Reading side-chain changes in a minibinder against an AraC-type domain

The target is a Planococcus protein containing an AraC-type arabinose-binding/dimerisation domain. Its site is mostly strand surface with adjoining loops, mixing lysines with small and hydrophobic side chains.

Target sequence: MEKKETPYVLDGKAKKSAAVLQTANAKVINIQLRKGEAIPEHNADAEVVIVVRKGRVQFTSDGKTVEATAENILHLAPMENHRLLAAEDSDLLVFQINV

Starting binder, 82 residues in three helices: NDGLSRAQVKAILDRMWFPLLKLFKAVRDPRDLARVQAMLDEVEAKLERLQNGQSVSKAEREEQARKVAALVADVEENMRRN

Folding the sequences together gives this model.
Amino acid sequence: MEKKETPYVLDGKAKKSAAVLQTANAKVINIQLRKGEAIPEHNADAEVVIVVRKGRVQFTSDGKTVEATAENILHLAPMENHRLLAAEDSDLLVFQINV
Amino acid sequence: NDGLSRAQVKAILDRMWFPLLKLFKAVRDPRDLARVQAMLDEVEAKLERLQNGQSVSKAEREEQARKVAALVADVEENMRRN
Repeated sequence: MEKKETPYVLDGKAKKSAAVLQTANAKVINIQLRKGEAIPEHNADAEVVIVVRKGRVQFTSDGKTVEATAENILHLAPMENHRLLAAEDSDLLVFQINV
Repeated sequence: NDGLSRAQVKAILDRMWFPLLKLFKAVRDPRDLARVQAMLDEVEAKLERLQNGQSVSKAEREEQARKVAALVADVEENMRRN
């Protein structure tokens, strides 16, 4: 059993960060973005599940845009291109699952 | 000046942080993953200094950019050999 620390660091003056957990079949990345920051279009060779722990993030894939918050989860298929924009200071967990 | 610091933050994000994050998501070799994580930590520490009103000199930024470019090239080569 292994506990990984993923503290919220965007408390005004905090920098955005990434943290990782990797197992045989999954990679977990913590991404924290300030309002207005974006991640340009990309994909992954894995099933991707995204949990927004805090904030509001706009995801765009294939011309369609959805907004994710703590009330949602988002799934992206393998090789599905997407980009994102933080509408608020946001904290994401990104699960890349190889099944 | 704050405008300069914001421009420097954006440049570090675009040139260093985003390319490293993209590589971080793609790499599967645990040794290379650890190397990419360590480089992300270095870049993020510099971003924190700038956002806290501290300086990161031009020499420090250019050295960081060289290290990032070298690591990206090496890890991408390792992934091709796989």

Every structure and outcome here comes from computation rather than measurement, so treat the effects on binding as plausible guesses.

At the start, binder helix 1 lays L13 and W17 against target K16, F18 against P40 and L21 against I31, while its far end hydrogen-bonds to target K27, H42 and Q96. Helix 2 runs along target K15 to A18 and Q22. Each mutant is made from the current lead and compared with it, beginning with the starting binder.

1. A69G removes a methyl group from binder helix 3, where the alanine has no steady contact with the target. This mutant is predicted to bind about as well as the current lead, which stays. The glycine makes no contact either, though binder W17 now touches target L33. Glycine usually destabilizes a helix, but any such cost doesn't show here.

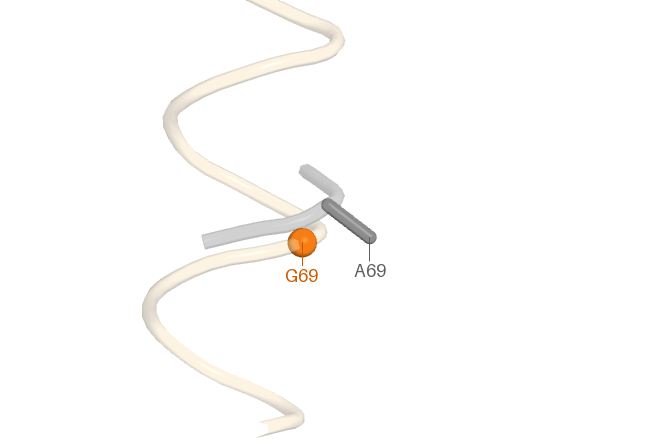
A69G, with no target residue close enough to draw; close-ups show the old side chain in gray, the new one in orange and target residues in blue. In every panel, a dashed line is a polar contact in that particular model; the text follows the consensus of the predictions, so the two can differ.

2. E48F puts an aromatic ring on helix 2, replacing a glutamate with no lasting target contact. With it installed, the binder is expected to be far inferior, and the change is dropped. The mutant has no reliable docked position, so contacts can't explain the loss. Possibly an acid suits the lysine-rich stretch of target nearby even without a fixed partner.

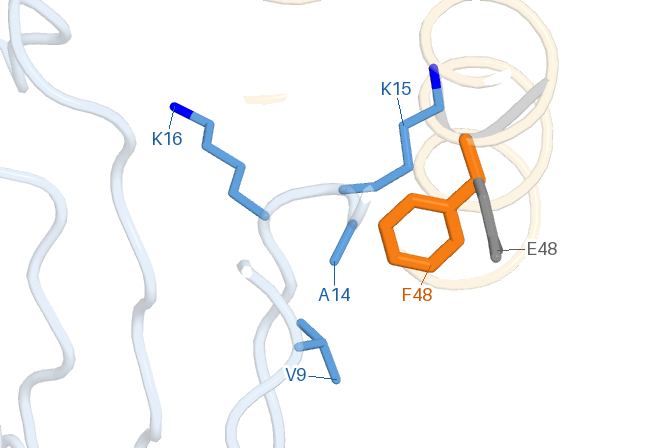
E48F overlaid on the earlier design's pose, with target V9, A14, K15 and K16.

3. P30H replaces a proline at the start of helix 2 that only grazes target Q22. Predicted binding worsens, so the proline stays. The histidine mutant can't be placed on the target with confidence. Proline often sits well at a helix's start, and its rigidity may matter more than that faint contact.

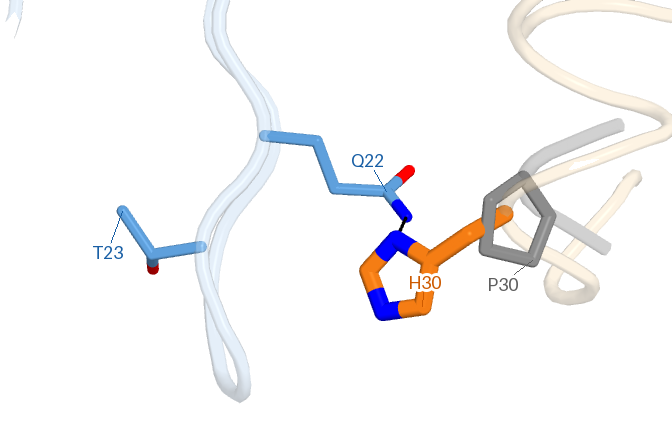
P30H with target Q22 and T23.

4. F18Y adds a hydroxyl to the helix 1 ring that rests on target P40. In silico, this should leave affinity about where it is, and the current lead stands. The tyrosine keeps P40, packs against A38 and hydrogen-bonds to the A38 backbone. That bond may only repay the cost of taking those polar groups out of water.

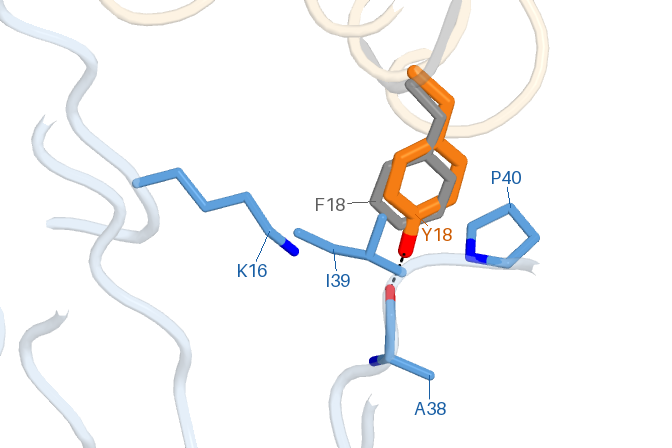
F18Y with target K16, A38, I39 and P40.

5. E44L swaps in a hydrophobe for a helix 2 glutamate that lies against target K16 and S17 and hydrogen-bonds to the A18 backbone. The modelled grip is far looser than before, and the change is discarded. No trustworthy pose emerges. Leucine's side chain can't hydrogen-bond, so it probably leaves a strand backbone group without a partner.

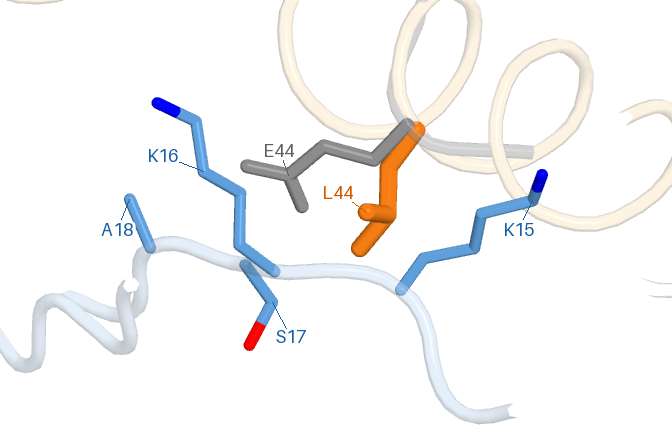
E44L overlaid on the earlier design's pose, with target K15, K16, S17 and A18.

6. L21E puts an acid on helix 1 in place of the leucine that packs against target I31. This mutant is predicted to be a far stronger binder and becomes the current lead. E21 hydrogen-bonds to target S17. Further along the helix, binder D14 forms a salt bridge with target K15 and binder K10 forms one with target E37, although K10 also comes near the like-charged K15. The likely reading is that a polar anchor settles the binder into a slightly different position, with better charge pairing overall.

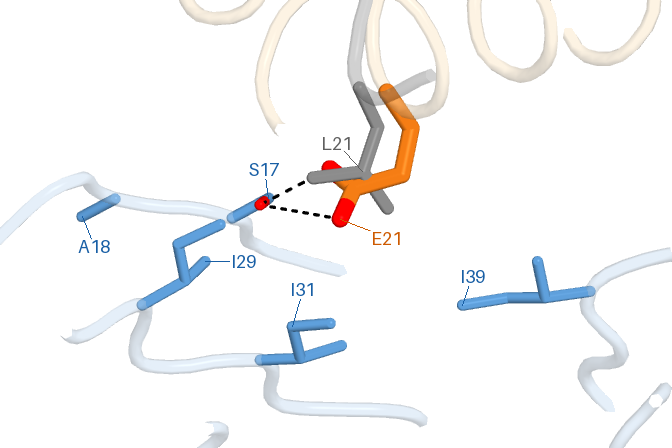
L21E with target S17, A18, I29, I31 and I39.

7. E48I alters a helix 2 glutamate that, in the current lead, packs against target G12 and K13 and forms a salt bridge with K13. With isoleucine installed, the binder is computed to be far inferior, so E48 stays. I48 still touches K13 and binder W17 picks up target S17, but the salt bridge and G12 contact are gone. Hydrophobic contact with the lysine seems a poor substitute for pairing with its charge.

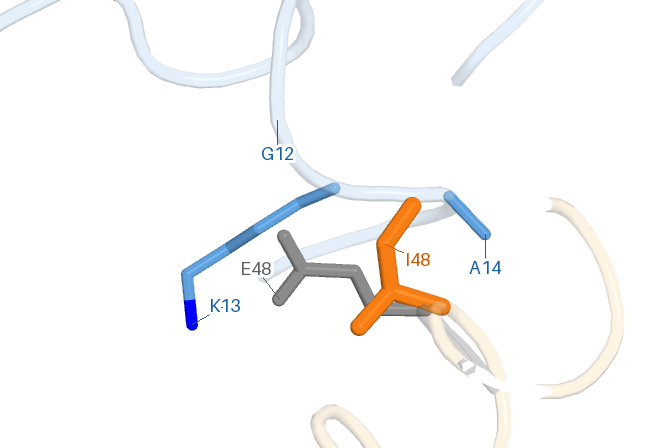
E48I with target G12, K13 and A14.

8. E21S shortens and neutralizes the helix 1 side chain that hydrogen-bonds to target S17. Predicted binding worsens sharply, and the glutamate is kept. The mutant's placement is too uncertain to read contacts from. Since both leucine and serine trail glutamate here, polarity alone is apparently insufficient, and reach, negative charge or both probably matter.

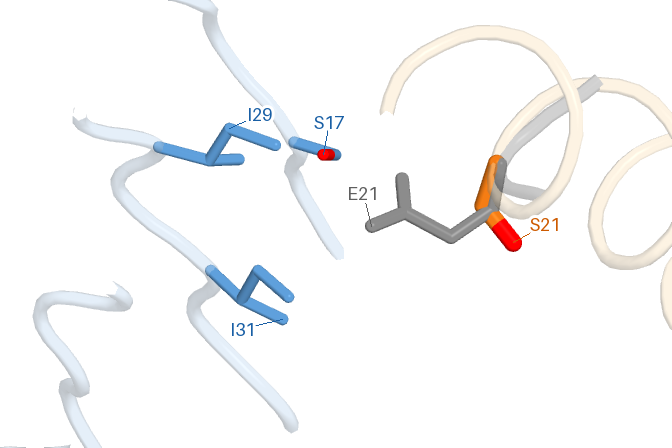
E21S overlaid on the earlier design's pose, with target S17, I29 and I31.

9. E48F comes up again, this time with E21 present and E48 engaging target G12 and K13. In silico, it should lower affinity, and it isn't carried forward. The ring packs against both residues but can't form the salt bridge. As with isoleucine, the missing charge is the likely problem, though the ring's G12 contact may soften the loss.

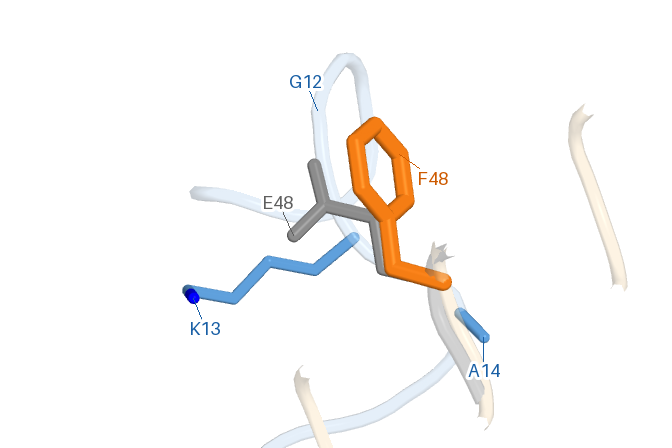
E48F with target G12, K13 and A14.

10. P30Q puts a flexible polar side chain at the head of helix 2, where the proline just brushes target Q22. The expected grip is much looser than before, so the current lead is unchanged. No dependable pose is found. Histidine and glutamine both falling short suggests that proline helps shape the turn between helices 1 and 2.

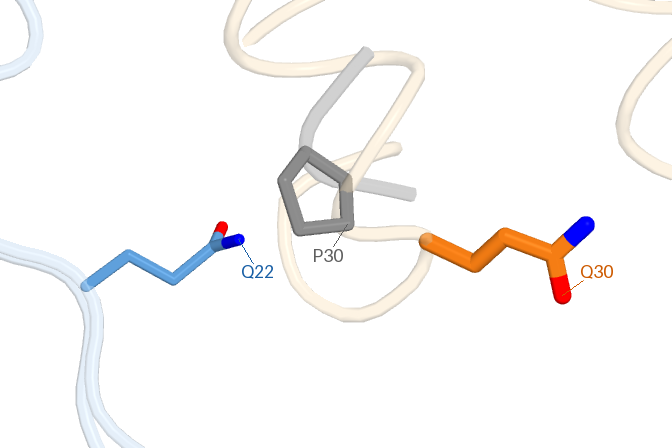
P30Q overlaid on the earlier design's pose, with target Q22.

11. K25M removes a positive charge near the end of helix 1. The lysine packs against target I29 and Q96, hydrogen-bonds to H42, and makes backbone hydrogen bonds with K27 and Q96. This mutant is predicted to be a stronger binder and takes over as the current lead. Methionine keeps only the backbone bonds, so the contacts don't explain the gain. Perhaps a neutral chain is easier to accommodate beside hydrophobic I29 and positive K27.

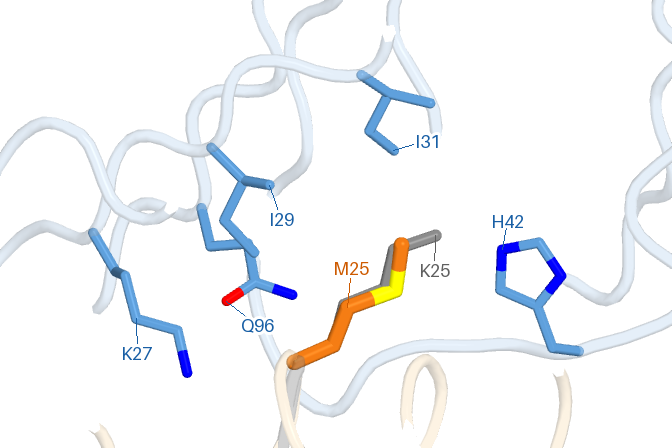
K25M with target K27, I29, I31, H42 and Q96.

12. F24L shrinks a helix 1 residue that covers target S17, A18, A19 and I29 and makes a backbone hydrogen bond with K27. With leucine installed, the binder is expected to be roughly equivalent, and F24 stays. Leucine keeps everything except I29, which binder M25 now touches. Binder W17 gains target S17, while binder L33 loses target K27. A smaller hydrophobe seems to suffice, perhaps because a neighbor fills in.

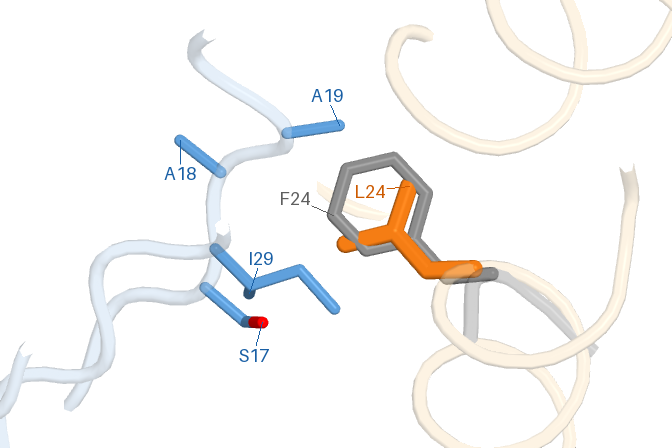
F24L with target S17, A18, A19 and I29.

13. E48D shortens the helix 2 acid that contacts target G12 and pairs with K13. Predicted binding holds, and the current lead stays. Aspartate retains the K13 packing and salt bridge and adds a hydrogen bond to the A14 backbone. It gives up G12, and binder E44 no longer touches target K15. Set beside isoleucine and phenylalanine, this suggests that charge matters more than length at this position.

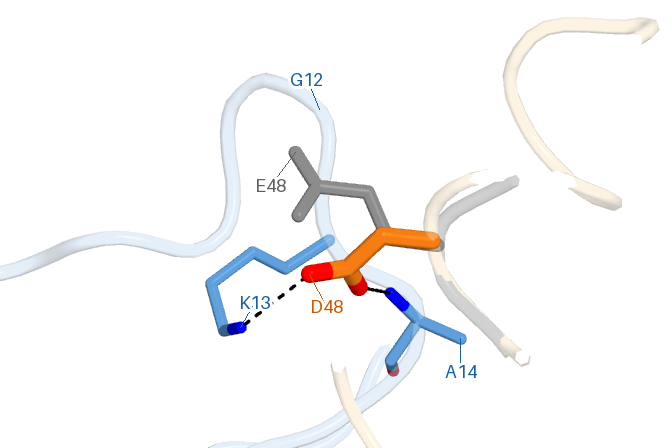
E48D with target G12, K13 and A14.

14. K46F replaces a helix 2 lysine that makes no consistent target contact. In silico, this should lower affinity greatly, and it is dropped. The ring doesn't engage the target either, yet binder E44 and L47 both lose target K15, and the salt bridge from binder E48 to target K13 breaks. Binder M25 gains target I29 and I31. The effect looks indirect, with the ring possibly shifting how helix 2 sits.

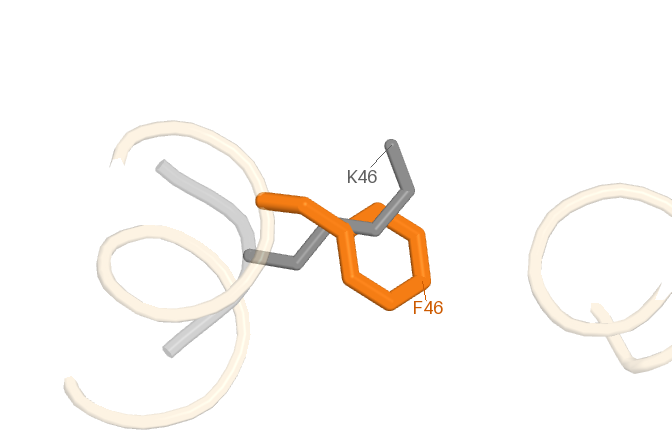
K46F, with no target residue close enough to draw.

15. A69G returns, now alongside E21 and M25, with the helix 3 alanine still clear of the target. The modelled grip is no tighter or looser to speak of, so the alanine stays. Glycine again makes no steady contact, which fits a position with little role in recognition.

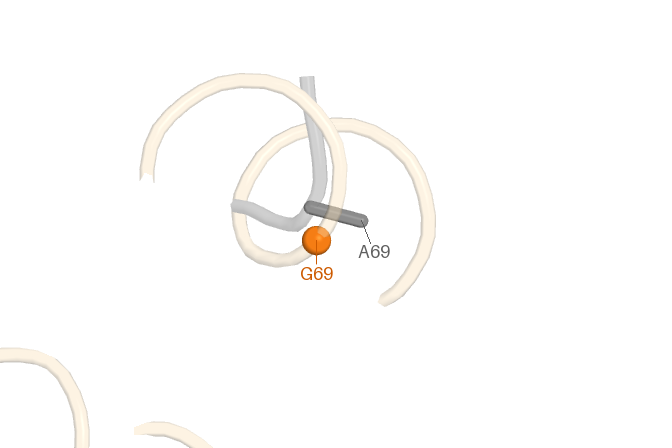
A69G, again with no target residue near enough to show.

16. D41N neutralizes a helix 2 aspartate that forms a salt bridge with target K16. This mutant is predicted to bind much like the current lead and isn't adopted. Asparagine has no steady target contact, while binder M25 gains target I29 and I31. Either that packing compensates or the salt bridge is worth little, as is common for exposed ones.

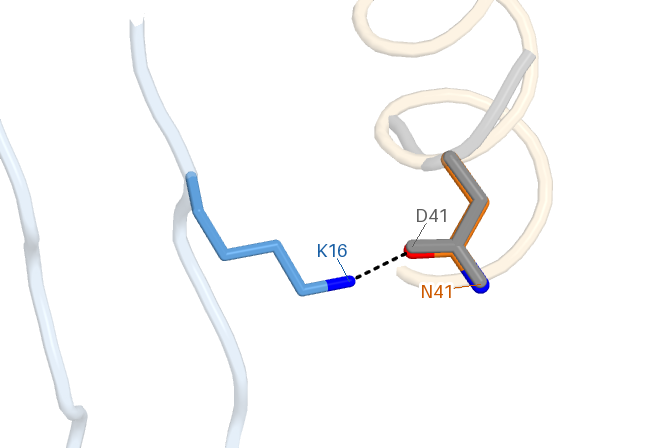
D41N with target K16.

17. A26S adds a hydroxyl at the end of helix 1, where the alanine makes only glancing contact with target K27. With serine installed, the binder is expected to be about equivalent, and the current lead stands. Serine touches K27 just as lightly, and binder M25 picks up target I29. The hydroxyl apparently finds no useful partner on the target.

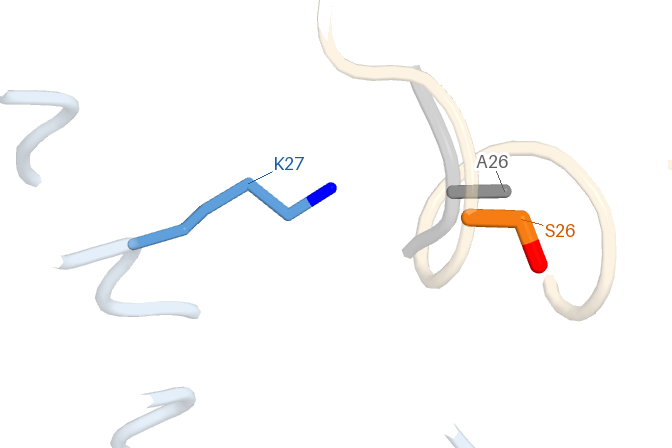
A26S with target K27.

The best design overall carries L21E and K25M. It is predicted to bind far better than the starting binder, and its modelled interface is confident.

Final sequence: NDGLSRAQVKAILDRMWFPLEKLFMAVRDPRDLARVQAMLDEVEAKLERLQNGQSVSKAEREEQARKVAALVADVEENMRRN

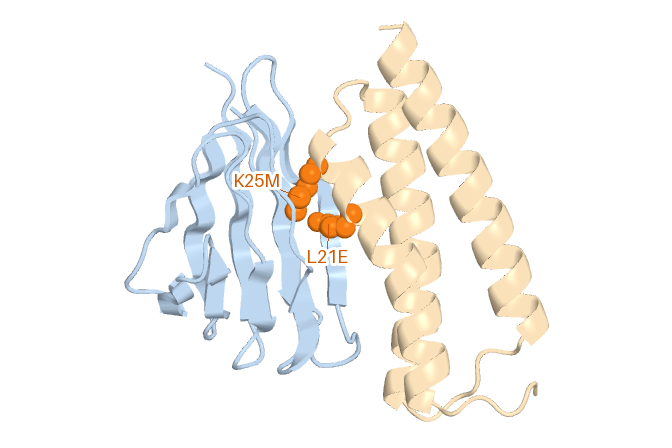
The whole final complex, with the target in pale blue, the binder in pale orange and the side chains that differ from the start as orange spheres.

So what does this target want? The predictions favor acids along its K13 to S17 stretch. On the binder, that means glutamate at 21 to reach target S17, glutamate at 44 to hydrogen-bond to the strand backbone, and either glutamate or aspartate at 48 to pair with target K13. Binder D41 also pairs with a lysine, but its charge looks dispensable.

Beside these, the predictions favor neutral side chains: methionine over lysine at 25, phenylalanine or leucine at 24 over target S17 to A19, and phenylalanine or tyrosine at 18 against target P40. Backbone hydrogen bonds from binder 24, 25, 27 and 28 hold the end of helix 1 and the following loop. Binder K10, D14, W17, L33, Q37, L47 and Q51 also contact the target, but their preferences are untested.

The predictions argue against hydrophobes at binder 44 and 48, leucine or serine at 21, and a ring at 46. They also favor keeping P30, a reminder that a residue can matter while making almost no contact with the target.